Designing a minibinder against HisIE

The target is the histidine biosynthesis bifunctional protein HisIE from Nocardioidaceae.

Target sequence: MGGPATSGHPGGRGGAGVTGGLDPAVAARLKHDAAGLVTVVVQDASSRAVRMVGWMDDEALERTLTTGLVTFWSRSRRTVWVKGETSGNRLLVREVRLDCDGDTVLVLADARGPTCHTGADSCFDGPPLDTTGEQG

Starting binder sequence: MSLPPPYGFMDPDYMIALLEEALEELERGLFDGDFTPEEREENIELVKKLLRRWRRRRERRARSS

Predicted starting complex, target first:
């Protein structure tokens, strides 16, 4: 919680989004493929391990930036989906980077899942003894 | 709102290594969670395409420099 410490703050604060929809300055930097999608690699911000690979359209990227929850586009379901909304293994955005060609988005995220959130080795403090109790 | 960087430089060698790791983990099912088996297969194909793209990009940049 250090950086985004605000519980609705990752994009939830006053709907920082003005009208909804992806910020045109961000959208102008994207190089979409023929299906209107960009590719995304999500990397754990601490361990640097890859946590997910997928696709985003403009709506999914906008939701990722405004909510702080990594949101993908599912080609087979033809809808956006939040990583972990079924499994509970969420990816909380810490940083988003766009490669210089604009067709790959790199997201640095903290993995928060039922096992990690229950105070596994990194989350052993369950309740926030020190705010973001990652005992690492 | 923390804006994304304007042009995040991404070292092609770094991206290739990251994507190679991703491919291995996808093939082993380590990214499970919300994927159906078909979605995982789609992502395996995606990573393979990305690897070819970034490898070509590295070669092209080496020639252009």
């Amino acid at each position: 919680m250090g950086g985004p410490a605000t519980s609705g703050h990752p994009g939830g604060r006053g709907g920082a989004g003005v009208t909804g929809g992806l910020d045109p300055a961000v959208a102008a930097r994207l190089k979409h493929d023929a299906a209107g999608l960009v590719t995304v690699v999500v990397q754990d911000a601490s361990s640097r391990a890859v946590r997910m690979v997928g696709w985003m359209d403009d709506e999914a990227l906008e939701r990722t930036l405004t909510t702080g929850l990594v949101t993908f586009w599912s080609r087979s379901r033809r809808t956006v989906w939040v990583k972990g909304e079924t499994s509970g293994n969420r990816l909380l955005v810490r940083e988003v980077r766009l490669d210089c060609d604009g067709d790959t988005v790199l997201v640095l995220a903290d993995a928060r899942g039922p096992t990690c959130h229950t105070g596994a080795d990194s989350c052993f403090d369950g309740p926030p003894l020190d705010t973001t109790g990652e005992q690492g | 709102m923390s804006l994304p960087p304007p042009y995040g430089f991404m070292d092609p060698d770094y991206m290739i290594a990251l994507l190679e790791e991703a491919l291995e983990e996808l093939e082993r099912g380590l990214f499970d969670g919300d994927f159906t088996p078909e979605e995982r297969e789609e992502n395996i194909e995606l990573v393979k395409k990305l690897l070819r793209r970034w490898r070509r990009r590295r070669e092209r940049r080496a020639r252009s420099s």

All structures here, and all verdicts on whether binding rises, falls or holds, are computed rather than measured.

1. P6→V/F31→A/L50→I leaves predicted affinity about the same, so the starting design remains the incumbent, the design on which the next round builds. In the binder's loops, V6 gains contact with target L108, while A31 loses the packing of F31 against target R51 and M52. I50, in helix 2, keeps target T39 and adds V53. The binder shifts, and gains and losses may cancel.

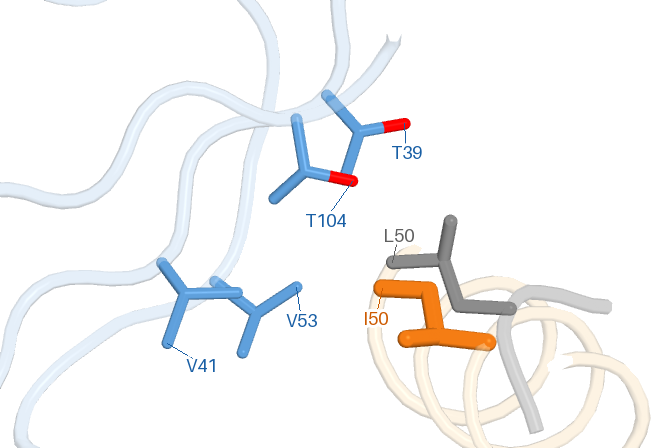
L50→I beside target T39, V41, V53 and T104, with the old side chain gray, the new one orange and target residues blue. Only one of the repeated predictions is pictured each time, with dashes for its possible hydrogen bonds; the text counts only contacts that most of the models share.

2. F35→V/E39→W lowers predicted affinity and is dropped. In the incumbent, loop residue F35 rests against target M52 and W81, and E39 in helix 2 forms a salt bridge with target R77. The variant cannot be placed reliably, so its contacts are unknown, but a smaller hydrophobic side chain and a lost charge are both plausible costs.

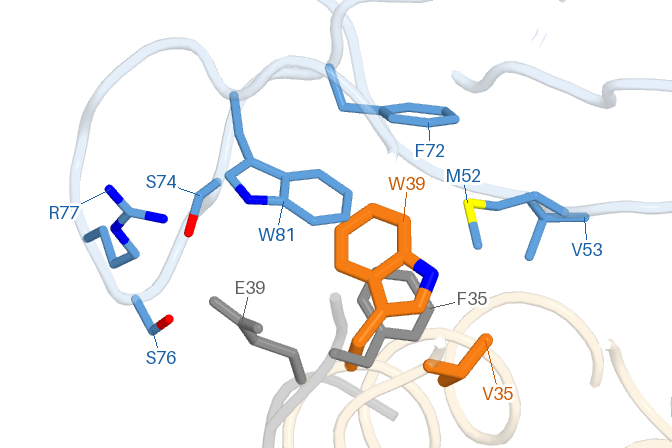
F35→V and E39→W, with target residues including M52, R77 and W81.

3. With N43→H/V47→A, predicted affinity is higher, and this becomes the incumbent. In helix 2, N43 only grazes the target, whereas H43 hydrogen-bonds to the backbone of target V53 and lies against W55. A47 gives up contact with target V53, which binder L19 now reaches. Histidine's ability to both pack and hydrogen-bond may explain the gain, though neither replacement is tested alone.

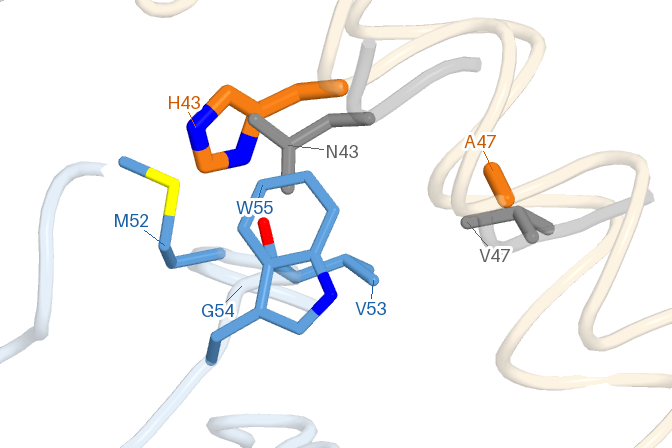
N43→H and V47→A beside target M52, V53, G54 and W55.

4. G33→S/F35→M gives much lower predicted affinity, and the incumbent stays. Binder position 33 remains at the fringe of target T86 and S87. M35 keeps target M52 but loses W81, suggesting that a flexible chain fills this site less well than a phenyl ring. Binder F31 also loses its contact with target M52.

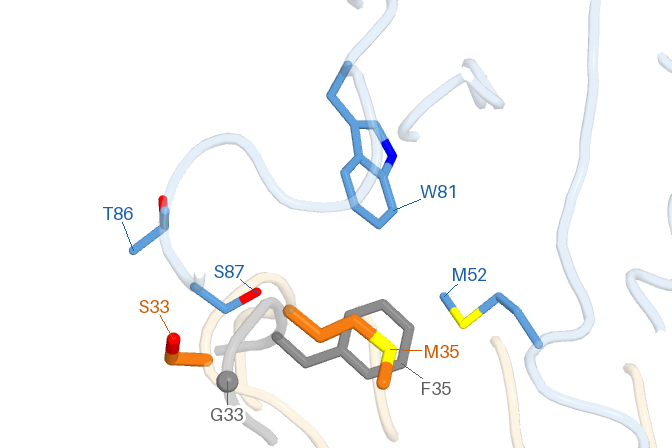
G33→S and F35→M with target M52, W81, T86 and S87.

5. F31→L/G33→E/E42→Q raises predicted affinity, and all three are carried forward. In the loop between the binder's helices, L31 retains target R51 and M52 and adds V50, while E33 supplies a hydrogen bond to target S87 that glycine lacks. Q42, in helix 2, loosens contact with target W55. The loop's gains may outweigh that loss, but the credit cannot be divided.

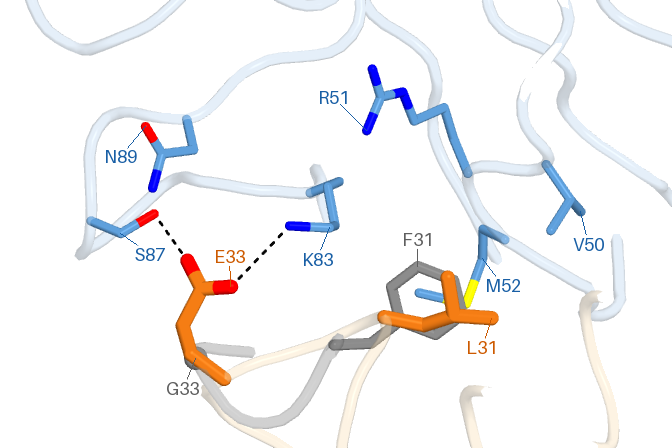
F31→L and G33→E near target V50, R51, M52, K83, S87 and N89.

6. After M1→G/M10→G/R57→K, predicted affinity is lower, and the set is discarded. M10, in the binder's opening loop, lies across target R97, L98, D99 and L106. Glycine loses nearly all of this, and nearby binder G8 loses its backbone hydrogen bonds to the target. G1 also lacks M1's backbone bond to target R48. K57 keeps the salt bridges to target D99, D101 and D103, so the loosened loop is the likelier cause.

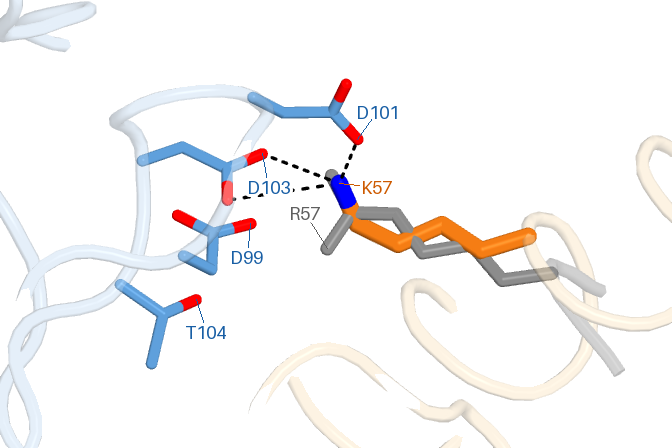
R57→K facing target D99, D101, D103 and T104.

7. M10→Y/L31→I/E39→S sharply lowers predicted affinity and is not kept. Y10 only skims target R97, L98 and D99, and I31 holds target R51 alone. S39 loses both the hydrogen bond to target S76 and the salt bridge to R77, as might be expected of a short, neutral side chain. The binder shifts, perhaps because several anchors weaken together.

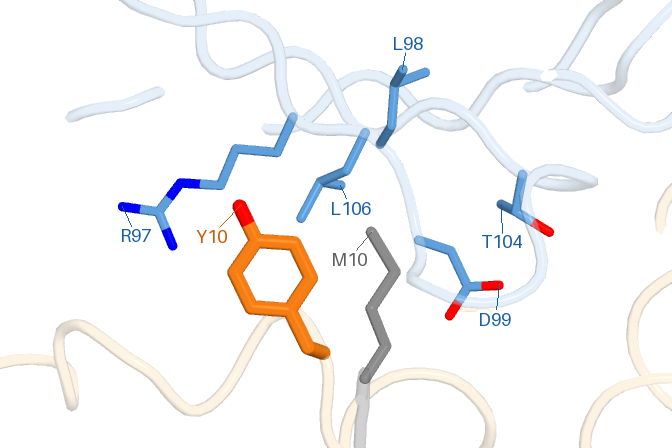
M10→Y beside target R97, L98, D99, T104 and L106.

8. M10→F/E33→G/W54→Y makes little difference to predicted affinity, so the incumbent stands. F10 preserves methionine's contacts and adds target T104, suggesting that a nonpolar ring fits here. Y54, in helix 2, hydrogen-bonds to target D99 and T104. G33 forfeits the bond to target S87, which may offset these additions.

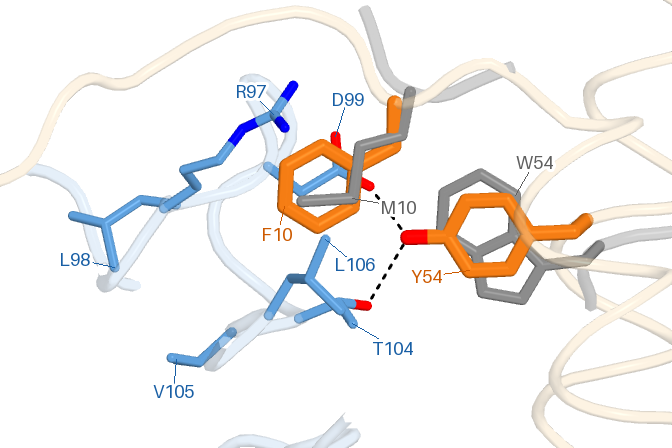
M10→F and W54→Y, with target residues including R97, D99, T104 and L106.

9. For E25→K/R40→W/R57→K, predicted affinity is higher, making a new incumbent. K25 in helix 1 just brushes target A49 and V50, W40 in helix 2 has no stable target contact, and K57 preserves arginine's salt bridges. These contacts do not explain the gain. It may be indirect, since binder D32 now hydrogen-bonds to target K83 and S87, and binder E33 settles against that same lysine.

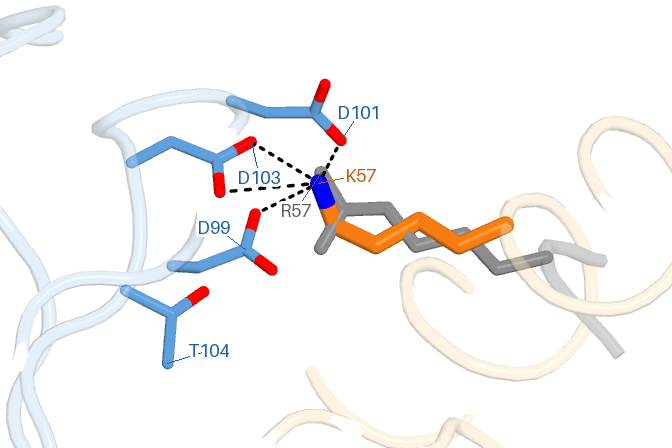
R57→K among target D99, D101, D103 and T104.

10. P5→E/L19→T/Q42→E leaves predicted affinity essentially unchanged and is not adopted. Binder position 5 has no lasting contact before or after, and T19 in helix 1 gives up only a glancing approach to target V41 and V53. E42 meets target W55 as the incumbent's Q42 now does, so little changes at the interface.

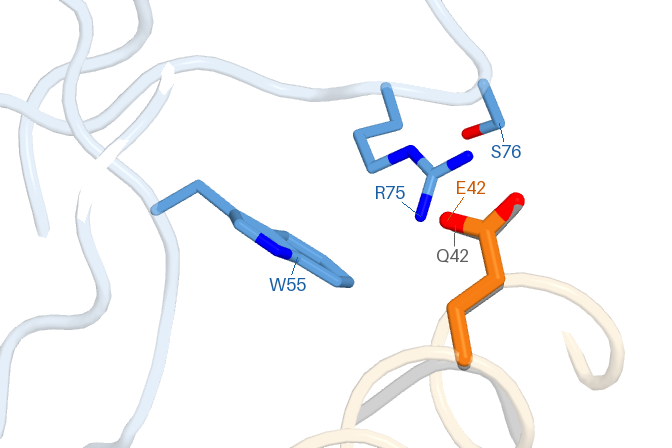
Q42→E beside target W55, R75 and S76.

11. With L46→P/L50→F/K57→N, predicted affinity is far lower, and the incumbent is retained. All three lie in helix 2, where L46 covers target T39, V53, G54 and W55, L50 meets target T39, and K57 pairs with the target's aspartates. No dependable binding arrangement emerges. Proline may disrupt the helix, phenylalanine may crowd its site, and asparagine removes a positive charge.

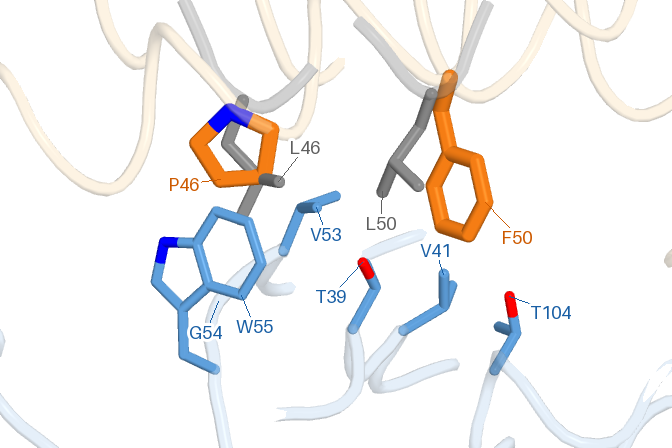
L46→P and L50→F, with target residues including T39, V53, G54 and W55.

12. L26→Q/E39→P/R53→G brings a large fall in predicted affinity and is set aside. The incumbent's R53, in helix 2, hydrogen-bonds to target T39 and T104 and engages both the backbone and the charge of D103. Glycine does none of this. P39 loses target S76 and R77, and the binder shifts. These polar losses probably matter more than L26's faint contact with target M52.

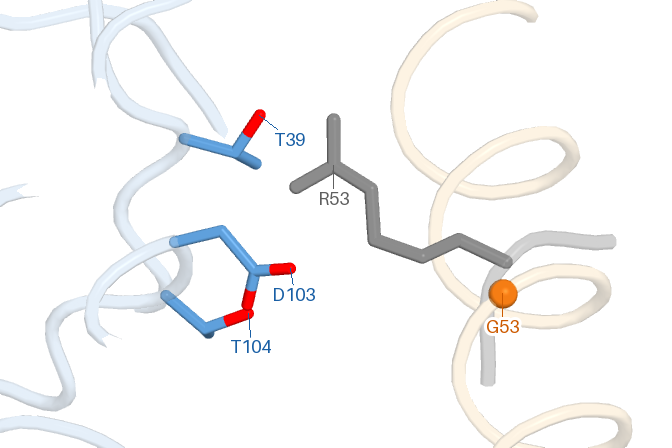
R53→G with target T39, D103 and T104.

13. F9→M/L46→Y/K57→A yields much lower predicted affinity, so none is kept. M9 gains target C100, and Y46 hydrogen-bonds to target T39 but loses leucine's packing against target V53 and G54. A57 cannot pair with target D99, D101 or D103. The new contacts appear to be poor compensation for lost fit and charge pairing.

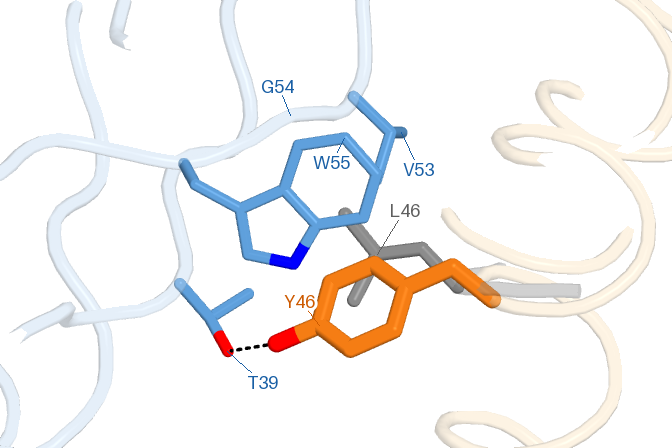
L46→Y against target T39, V53, G54 and W55.

14. Under F35→H/L50→V/K57→L, predicted affinity is far lower, and the incumbent holds. The more polar H35 keeps target W81 but loses M52, the shorter V50 scarcely reaches target T39, and the neutral L57 abandons the target's aspartates. The binder moves, and its M10 slips off target R97, L98 and D99. Any of the replacements could contribute.

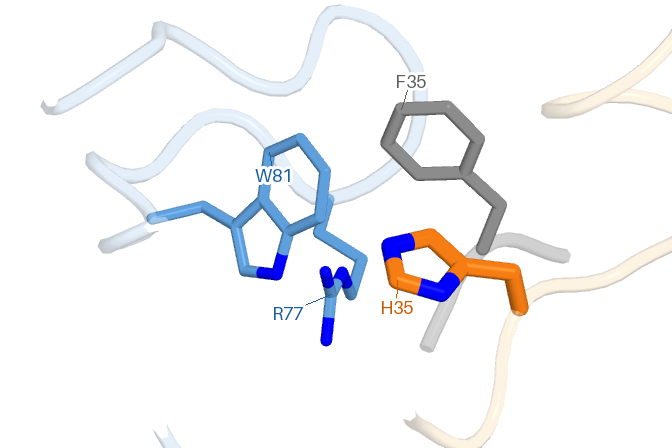
F35→H near target R77 and W81, with the old binder superimposed on the new pose.

15. L3→F/K25→E/L31→Y lowers predicted affinity greatly and is discarded. Binder position 3 stays out of steady contact, E25 loses a marginal approach to target A49 and V50, and Y31 loses leucine's packing against target R51 and M52. Binder E21 also releases target V50. Phenylalanine does pack at position 31 in the starting design, so a ring alone seems an insufficient explanation.

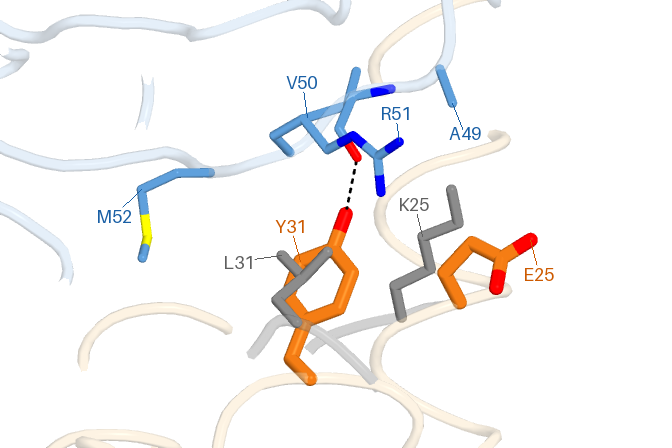
K25→E and L31→Y beside target A49, V50, R51 and M52.

16. For E21→Q/L31→K/R61→L, predicted affinity is much lower, leaving the incumbent in place. Q21 in helix 1 preserves the hydrogen bond to the backbone of target V50. K31 loses target R51 and M52, perhaps partly through repulsion by the arginine, and L61 in helix 2 loses salt bridges to target D99 and D101. The latter two replacements are the likelier causes.

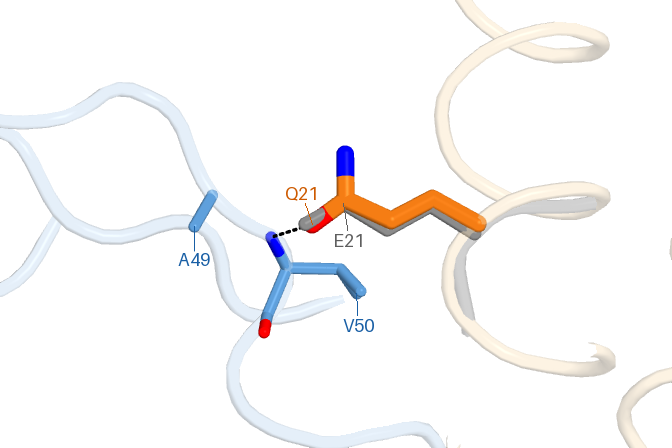
E21→Q beside target A49 and V50, with the old binder overlaid on the new pose.

17. L31→Y/E33→D/E39→F results in far lower predicted affinity and is dropped. Y31 again fails to engage. The incumbent's E33 lies against target M52, W81 and K83, pairs with that lysine's charge and hydrogen-bonds to the backbone of target G84. D33 has the same charge but keeps none of this, suggesting that reach matters. F39 trades polar bonds to target S76 and R77 for contact with W81.

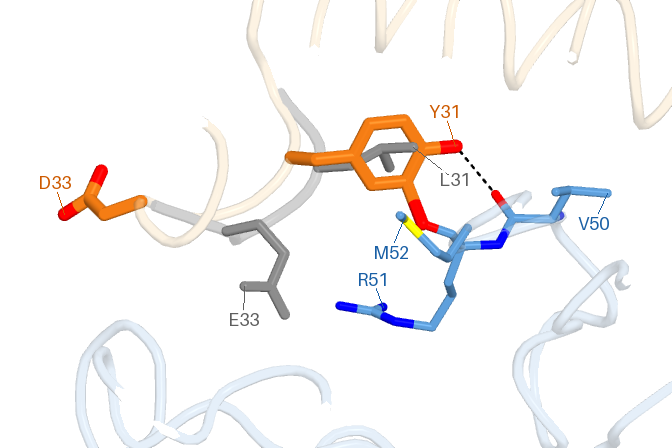
L31→Y and E33→D near target V50, R51 and M52, with the old binder superimposed on the new pose.

18. P5→E/Q42→E leaves predicted affinity about level, and the incumbent stays. E5 only brushes target R29, and E42 keeps target W55. This is round 10 without L19→T, and the matching outcomes suggest that this replacement matters little here.

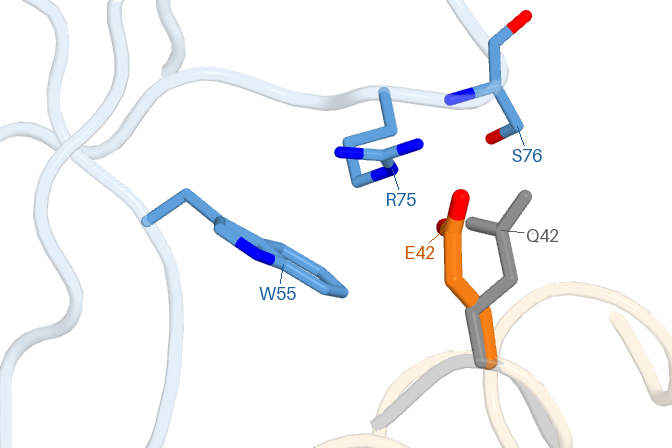
Q42→E with target W55, R75 and S76.

The best design overall is the incumbent from round 9, whose predicted affinity is far higher than that of the start. It combines rounds 3, 5 and 9 as E25→K/F31→L/G33→E/R40→W/E42→Q/N43→H/V47→A/R57→K, and its interface is modelled with confidence.

Final binder sequence: MSLPPPYGFMDPDYMIALLEEALEKLERGLLDEDFTPEEWEQHIELAKKLLRRWRRKRERRARSS

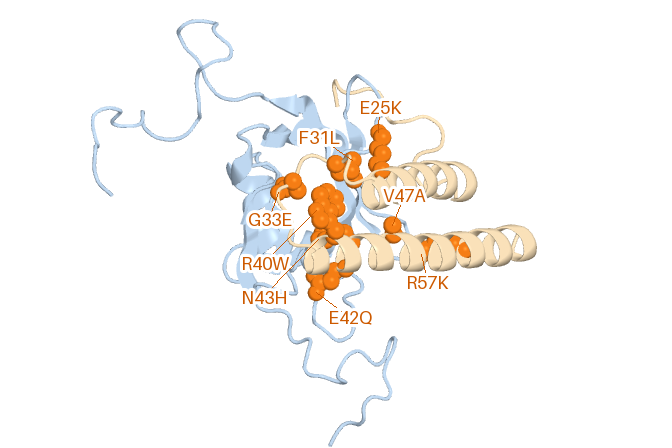
The final complex, with the target pale blue, the binder pale orange and side chains that differ from the start as orange spheres.

The predictions favor a binder that covers the target's strands with hydrophobic side chains and matches the charges on its loops. Binder L46 and H43 cover target V53 and W55, with histidine also bonding to the backbone. Binder L50 meets target T39, while binder L18, E21 and A22 gather around target V50. In the binder's loops, the favored residues are methionine or phenylalanine at 10, leucine at 31, and phenylalanine at 35 to span target M52 and W81.

Around this packing, the predictions favor positive side chains at binder 53, 57 and 61, facing the acidic loop of target D99, D101 and D103. They favor glutamates at binder 33 and 39, long enough to reach target K83 and R77 respectively.

Since replacements come in groups, the changes to avoid are inferences. Lower predicted affinity accompanies glycine or tyrosine at binder 10; isoleucine, tyrosine or lysine at 31; aspartate at 33; every replacement tried for F35, E39 or L46, including prolines in helix 2; and loss of positive charge at 53, 57 or 61.